# Reading the interface between a minibinder and a DUF1918 protein

The target is a DUF1918 domain-containing protein from Actinomycetes, or one domain of it: MKANVGDWLVIKGTTTERSDQRGLITEVHSADGSPPYVVRWLATGHVATVVPGPDAIVVTPEEQQAADKRAQERAAHRGTND

The starting design is a 66-residue minibinder: SPRIRRYARRLYRDPRDPEVLRDVLRAARRGGFDREEDVLENLRYERDGFGVAGIAYFLSVIFARQ

The two are predicted to dock like this:
Amino acid sequence: MKANVGDWLVIKGTTTERSDQRGLITEVHSADGSPPYVVRWLATGHVATVVPGPDAIVVTPEEQQAADKRAQERAAHRGTND
Amino acid sequence: SPRIRRYARRLYRDPRDPEVLRDVLRAARRGGFDREEDVLENLRYERDGFGVAGIAYFLSVIFARQ
């Protein structure tokens, strides 16, 4: 796993009751981008050093922005305004 | 590694195993964990979500950084 400061760490939910958790990677101390990372969890603001588990993925700011734009476009199509 | 899997099984059975936890905390500090509470949080997350295999994965990363 490789990551840079500013990437998002996303932990996939395992059930319908557990939504994805997202954290901002604020520090990467390794030269090769490998864990551990310092992460600030979006929902709680909690900051901790983390070794991501097998349920986690790294999402770049570009990938996140592309996903947000796609979601915004879908919402606009569903809610077509005059 | 057989040692890492043995440690993971011991921490799964006893999260406060003093011999294993001492070694893990020492390795984690060298690997970039400034706070013991973060190590314990990582171990609990892996144990609760993935059992022995999750703990073993965490330990493999920590011990590889020594």

The site centers on a target strand and the loop after it, from H46 to D55, along with the target loop around P36. The binder covers it with helices 3 and 4 and the loop before helix 3. Below, target residues are labelled as such, and all others are the binder's.

Each mutant is made from the best design so far, the incumbent, and compared with it. All structures and outcomes come from computation, not experiment.

## 1. D34R

Loop residue D34 has no steady target contact. The D34R variant is predicted to bind better and becomes the incumbent. R34 only grazes target H29, so the gain may come from a charge better suited to this acidic target.

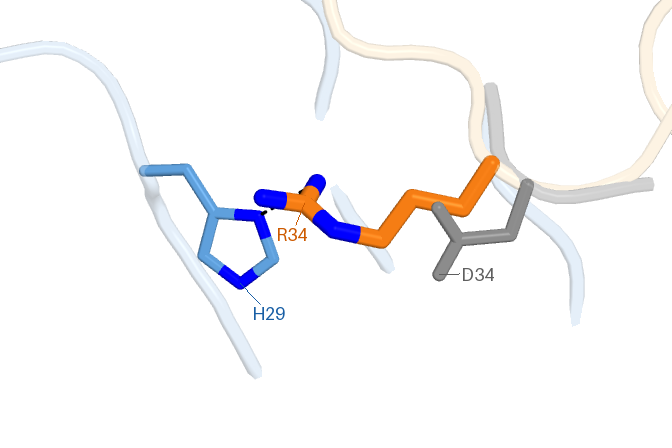
D34R beside target H29, with the old side chain gray, the new one orange and target residues blue. Throughout, dashed lines are the polar contacts of just the one model drawn; only those that persist from model to model count as bonds in the text.

## 2. N42E and Y45W

In helix 3, N42 hydrogen-bonds to the backbone of target V51, and Y45 to target D55. The computed read on this pair is a large loss in affinity. No reliable binding pose emerges. Added charge or added bulk could be responsible.

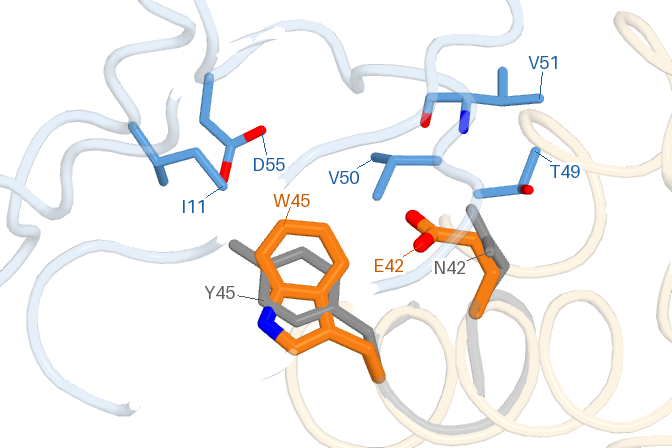
N42E and Y45W overlaid on the incumbent's pose, with target I11, T49, V50, V51 and D55.

## 3. F33K

Loop residue F33 rests against target P36, T49 and V51. Consider F33K, which is predicted to worsen binding greatly. The complex becomes uncertain, plausibly because a charged lysine cannot replace a ring on this largely nonpolar patch.

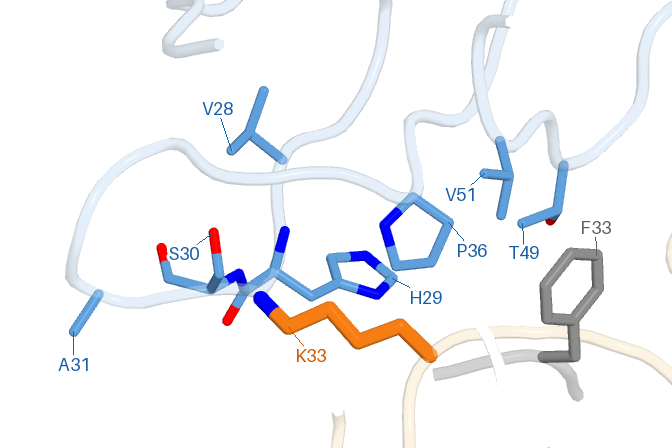
F33K overlaid on the incumbent's pose, with target residues including P36, T49 and V51.

## 4. R34P

R34 lightly brushes target H29. With proline here, binding is expected to fall far below the incumbent's. The binder cannot be placed with confidence. So little contact is at stake that proline may instead be distorting the loop carrying F33.

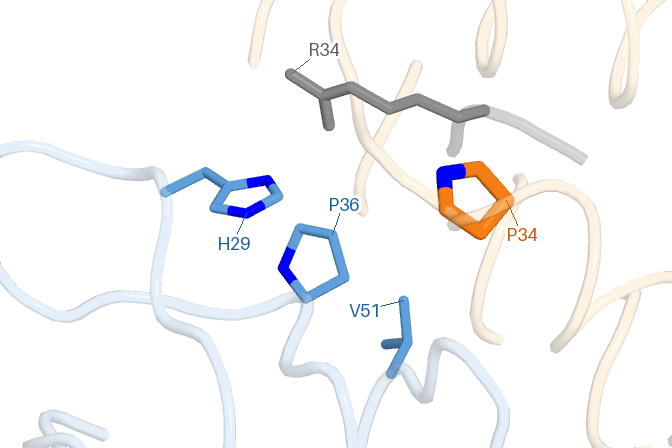
R34P overlaid on the incumbent's pose, with target H29, P36 and V51.

## 5. N42S and E46R

N42 bonds to the backbone of target V51, while E46, a helical turn later, skims target G53. The predicted consequence for complex formation is a large loss. No dependable pose results. Serine may be too short to reach the backbone, but the two effects cannot be separated.

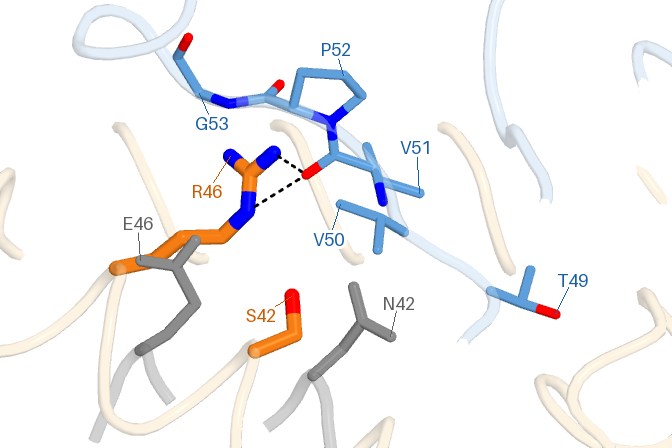
N42S and E46R beside target T49 through G53.

## 6. N42K

This substitution changes only N42, the partner of target V51's backbone. The variant is predicted to leave the binder far less able to bind, and its placement is unresolved. Together with the glutamate and serine mutants, this suggests that asparagine's length and neutral amide suit the target backbone.

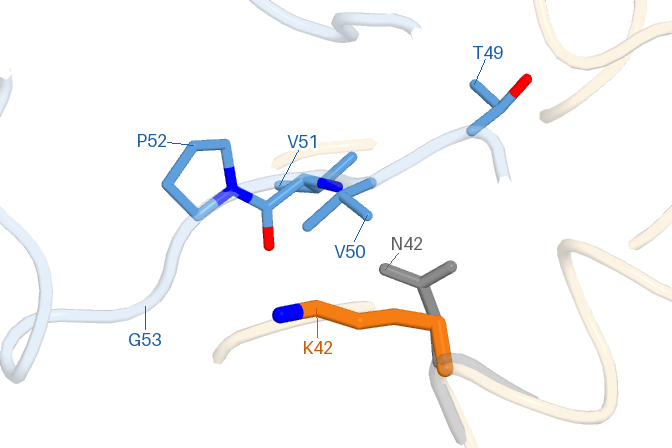
N42K overlaid on the incumbent's pose, with target T49 through G53.

## 7. E41L

E41, in helix 3, hydrogen-bonds to target H46. The modelled verdict on E41L is a steep loss in affinity. There is no trustworthy pose to inspect, but leucine cannot form that bond and may be ill suited to a polar edge.

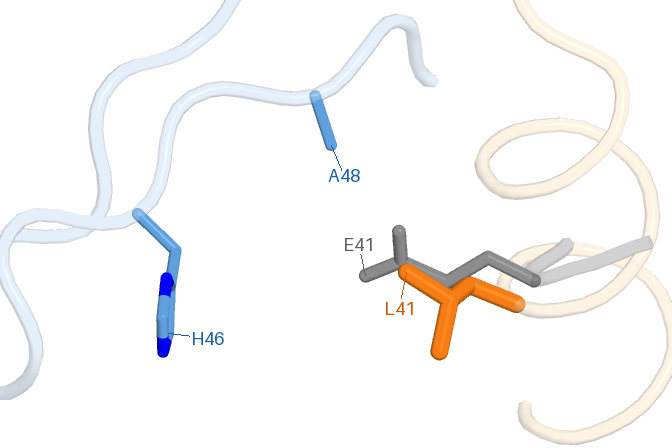
E41L beside target H46 and A48.

## 8. F33I

The F33 ring spans target P36, T49 and V51. Take F33I, which is predicted to worsen binding. Isoleucine keeps target P36 and T49 but loses V51. It fares better than lysine, suggesting that nonpolar character does part of the job and the ring's reach does the rest.

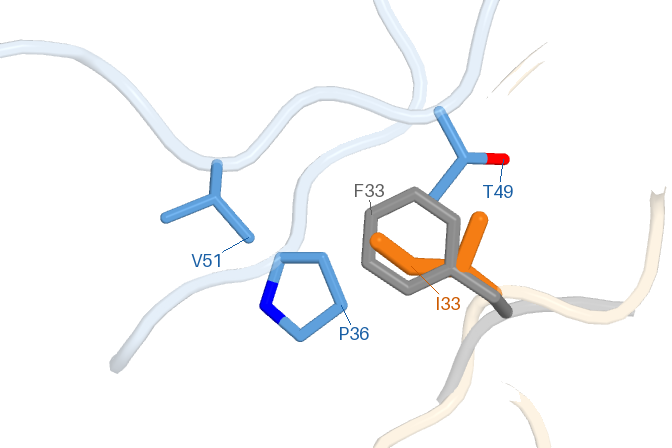
F33I beside target P36, T49 and V51.

## 9. F58I

From helix 4, F58 presses against target V51. Once isoleucine replaces it, binding is expected to decrease sharply. No convincing pose is found. A shorter side chain, branched at its beta carbon, may cover the valine poorly and fit the helix less well.

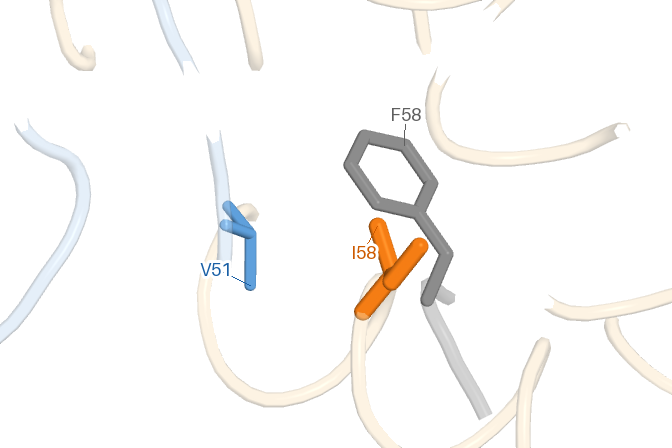
F58I beside target V51.

## 10. G49Q

G49, in helix 3, makes no lasting contact with the target. The predicted consequence of G49Q is a gain in binding, and it joins D34R in the incumbent. Glutamine makes no steady contact either, so contacts do not explain the result. Replacing a flexible glycine may steady the helix.

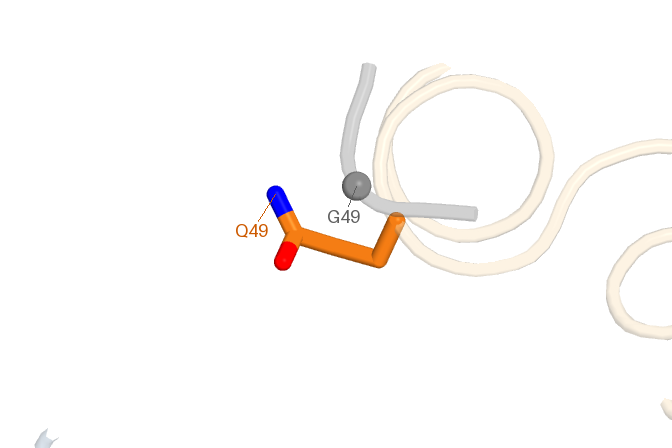
G49Q, with no target residue near enough to draw.

## 11. F58V

F58 lies against target V51. The F58V variant is predicted to be far less able to bind. Valine hardly reaches target V51, E41 loses its bond to target H46, and E46 sits near the like charge of target D55. A small side chain here seems to let the interface shift.

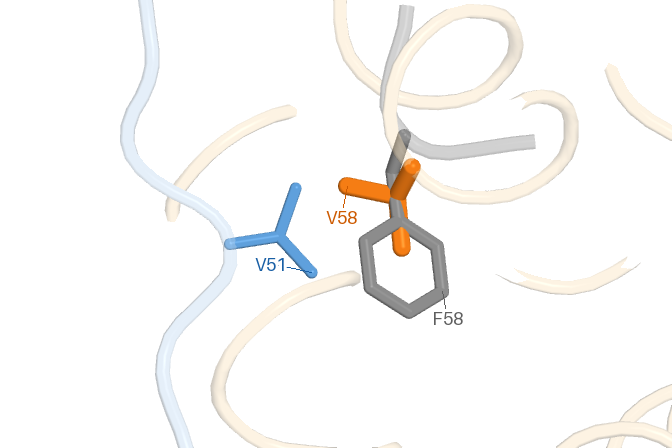
F58V beside target V51.

## 12. R65P

R65, at the end of helix 4, hydrogen-bonds to target S34. The computed read on R65P is no real difference in affinity, so the incumbent stays. Proline holds no steady contact, which suggests the bond is dispensable. So near the terminus, there is probably little helix to disrupt.

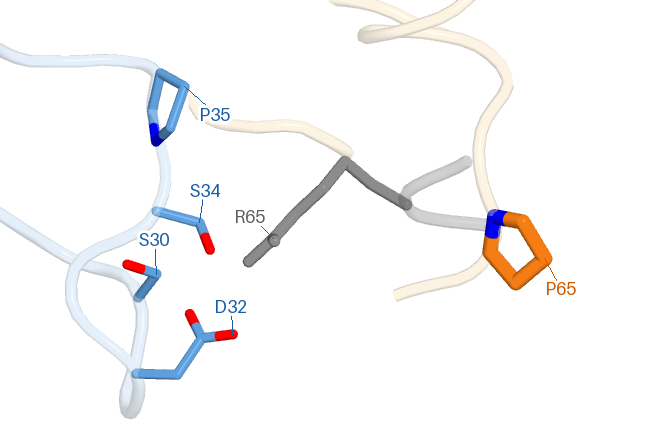
R65P beside target S30, D32, S34 and P35.

## 13. E41D and R65E

E41 bonds to and leans on target H46, while R65 bonds to target S34. Consider this pair, which is modelled as worsening binding. The shorter D41 loses steady contact, and E65 only brushes target S34, P35 and P36. The tolerance of R65P points toward E41D, but a new negative charge at 65 could also cost something.

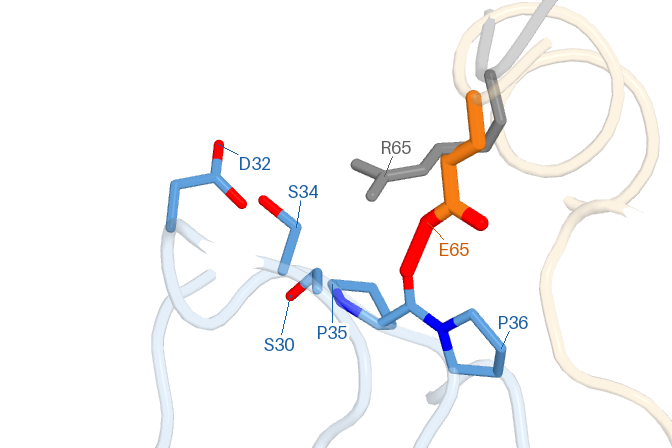
R65E beside target S30, D32, S34, P35 and P36.

## 14. F58M

Here methionine replaces the ring that covers target V51. Binding is expected to decrease relative to the incumbent. M58 still meets that valine, but N42 loses its bond to the backbone of target T49. A long, unbranched chain apparently imitates phenylalanine better than isoleucine or valine does, though imperfectly.

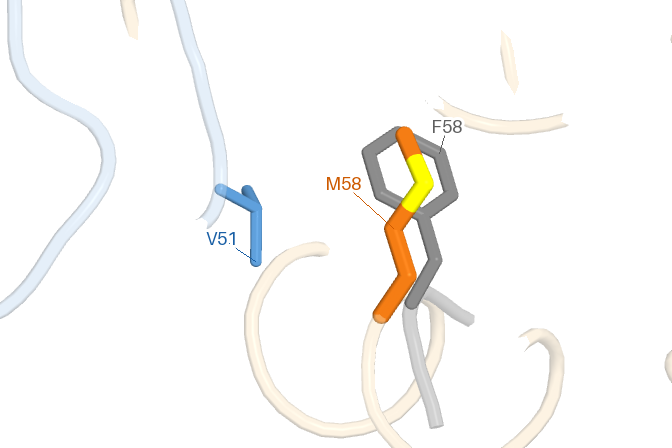
F58M beside target V51.

## 15. D38Y

D38, in helix 3, sits against target A48 and T49 and bonds to the latter's backbone. The predicted effect on complex formation is a large loss. The mutant has no reliable pose, probably because tyrosine is too bulky for this close approach to the strand.

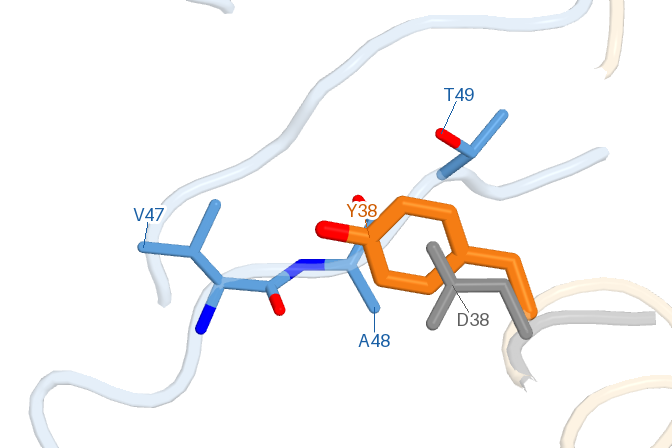
D38Y overlaid on the incumbent's pose, with target V47, A48 and T49.

## 16. R35L

Loop residue R35 only just touches target V47 in the incumbent. The R35L variant is predicted to bind less well. Leucine finds no steady contact. Arginine bonds to the backbone of target V47 in the starting design, so its long polar reach may matter.

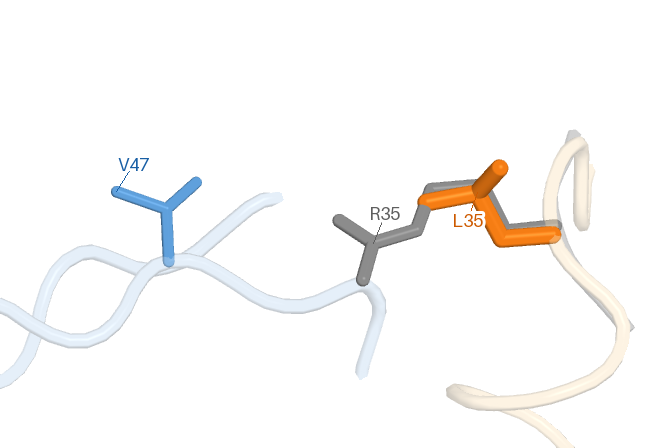
R35L beside target V47.

## 17. G31A and E46H

G31, in helix 2, grazes target P36, and E46 skims target V51 and G53. The modelled verdict is a gain in affinity, and both substitutions enter the incumbent.

Binder A31 now nestles against target P36, and binder H46 hydrogen-bonds to the backbone of target V51. V61 gains contact with target P35, while E41 loses its bond to target H46. Closer packing, the new bond and less negative charge near target D55 could all help, so neither substitution earns sole credit.

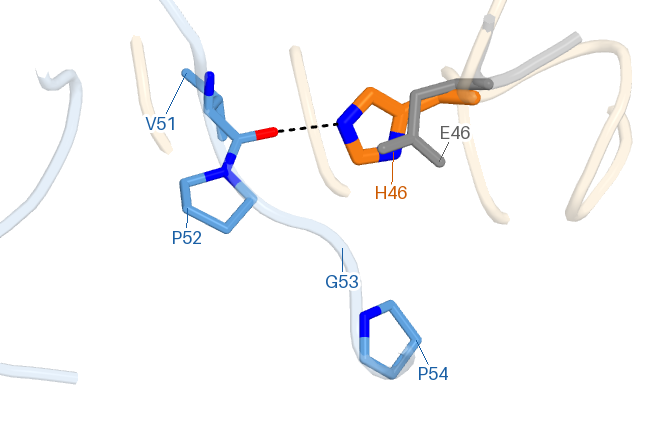
E46H beside target V51, P52, G53 and P54.

## 18. Q49N

Q49 has no steady partner on the target. Take Q49N, which is predicted to leave binding about the same, so glutamine stays. Asparagine also lacks a partner, consistent with the removal of glycine mattering more than which amide replaces it.

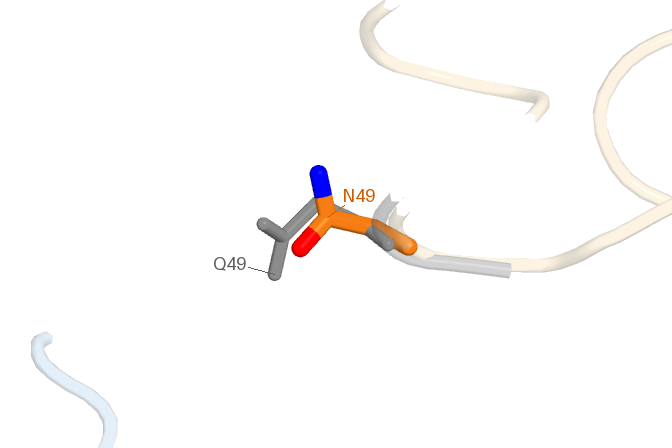
Q49N, with no target residue close enough to show.

## 19. F50Y

F50, in helix 3, rests on target P54 and D55. With tyrosine here, binding is expected to stay about level, and the incumbent is kept. Y50 retains only target P54, while Y45 gains packing against target P52 and G53 and a bond to the latter's backbone. These changes may offset each other.

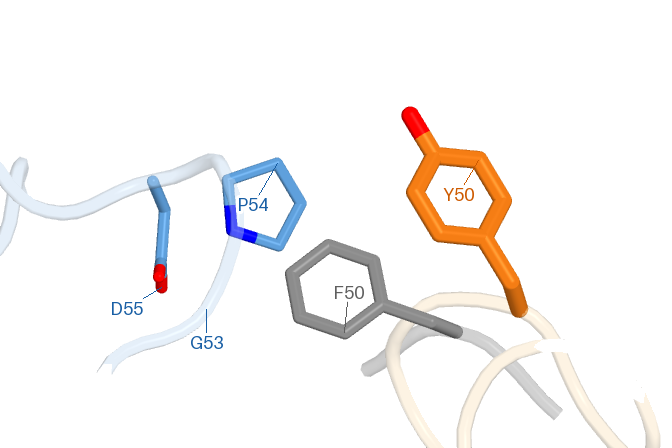
F50Y beside target G53, P54 and D55.

## What this target wants

The best design carries G31A, D34R, E46H and G49Q. Its interface is confidently modelled, and it is predicted to bind far better than the start.

Its sequence is: SPRIRRYARRLYRDPRDPEVLRDVLRAARRAGFRREEDVLENLRYHRDQFGVAGIAYFLSVIFARQ

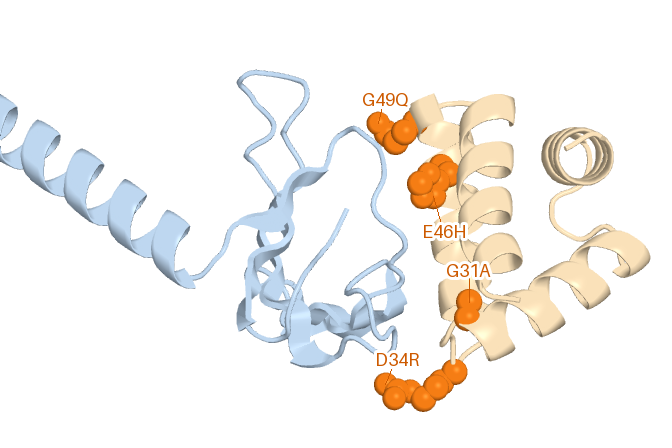
The final complex, with the target pale blue, the binder pale orange and side chains that differ from the start as orange spheres.

The predictions favor nonpolar cover over target V51 and the nearby prolines. Phenylalanine is preferred at 33 and 58 over every alternative tried. Around these rings, A31 meets target P36, V61 meets target P35 and V51, and either phenylalanine or tyrosine at 50 covers target P54.

They also favor polar side chains that fit the target's exposed backbone: R35 at target V47, D38 at target T49, N42 at target T49 and V51, and binder H46 at target V51, although that histidine is tested only alongside A31. Arginine suits position 34, forming a salt bridge with target E27 in the final model. Glutamate remains the safest choice at 41, even though its hydrogen bond does not persist. Position 49 does better with an amide side chain than with glycine, and 65 can give up its hydrogen bond.

The predictions argue against lysine at 33 or 42, beta-branched replacements for F33 and F58, proline at 34, leucine at 35 or 41, and a bulky ring at 38.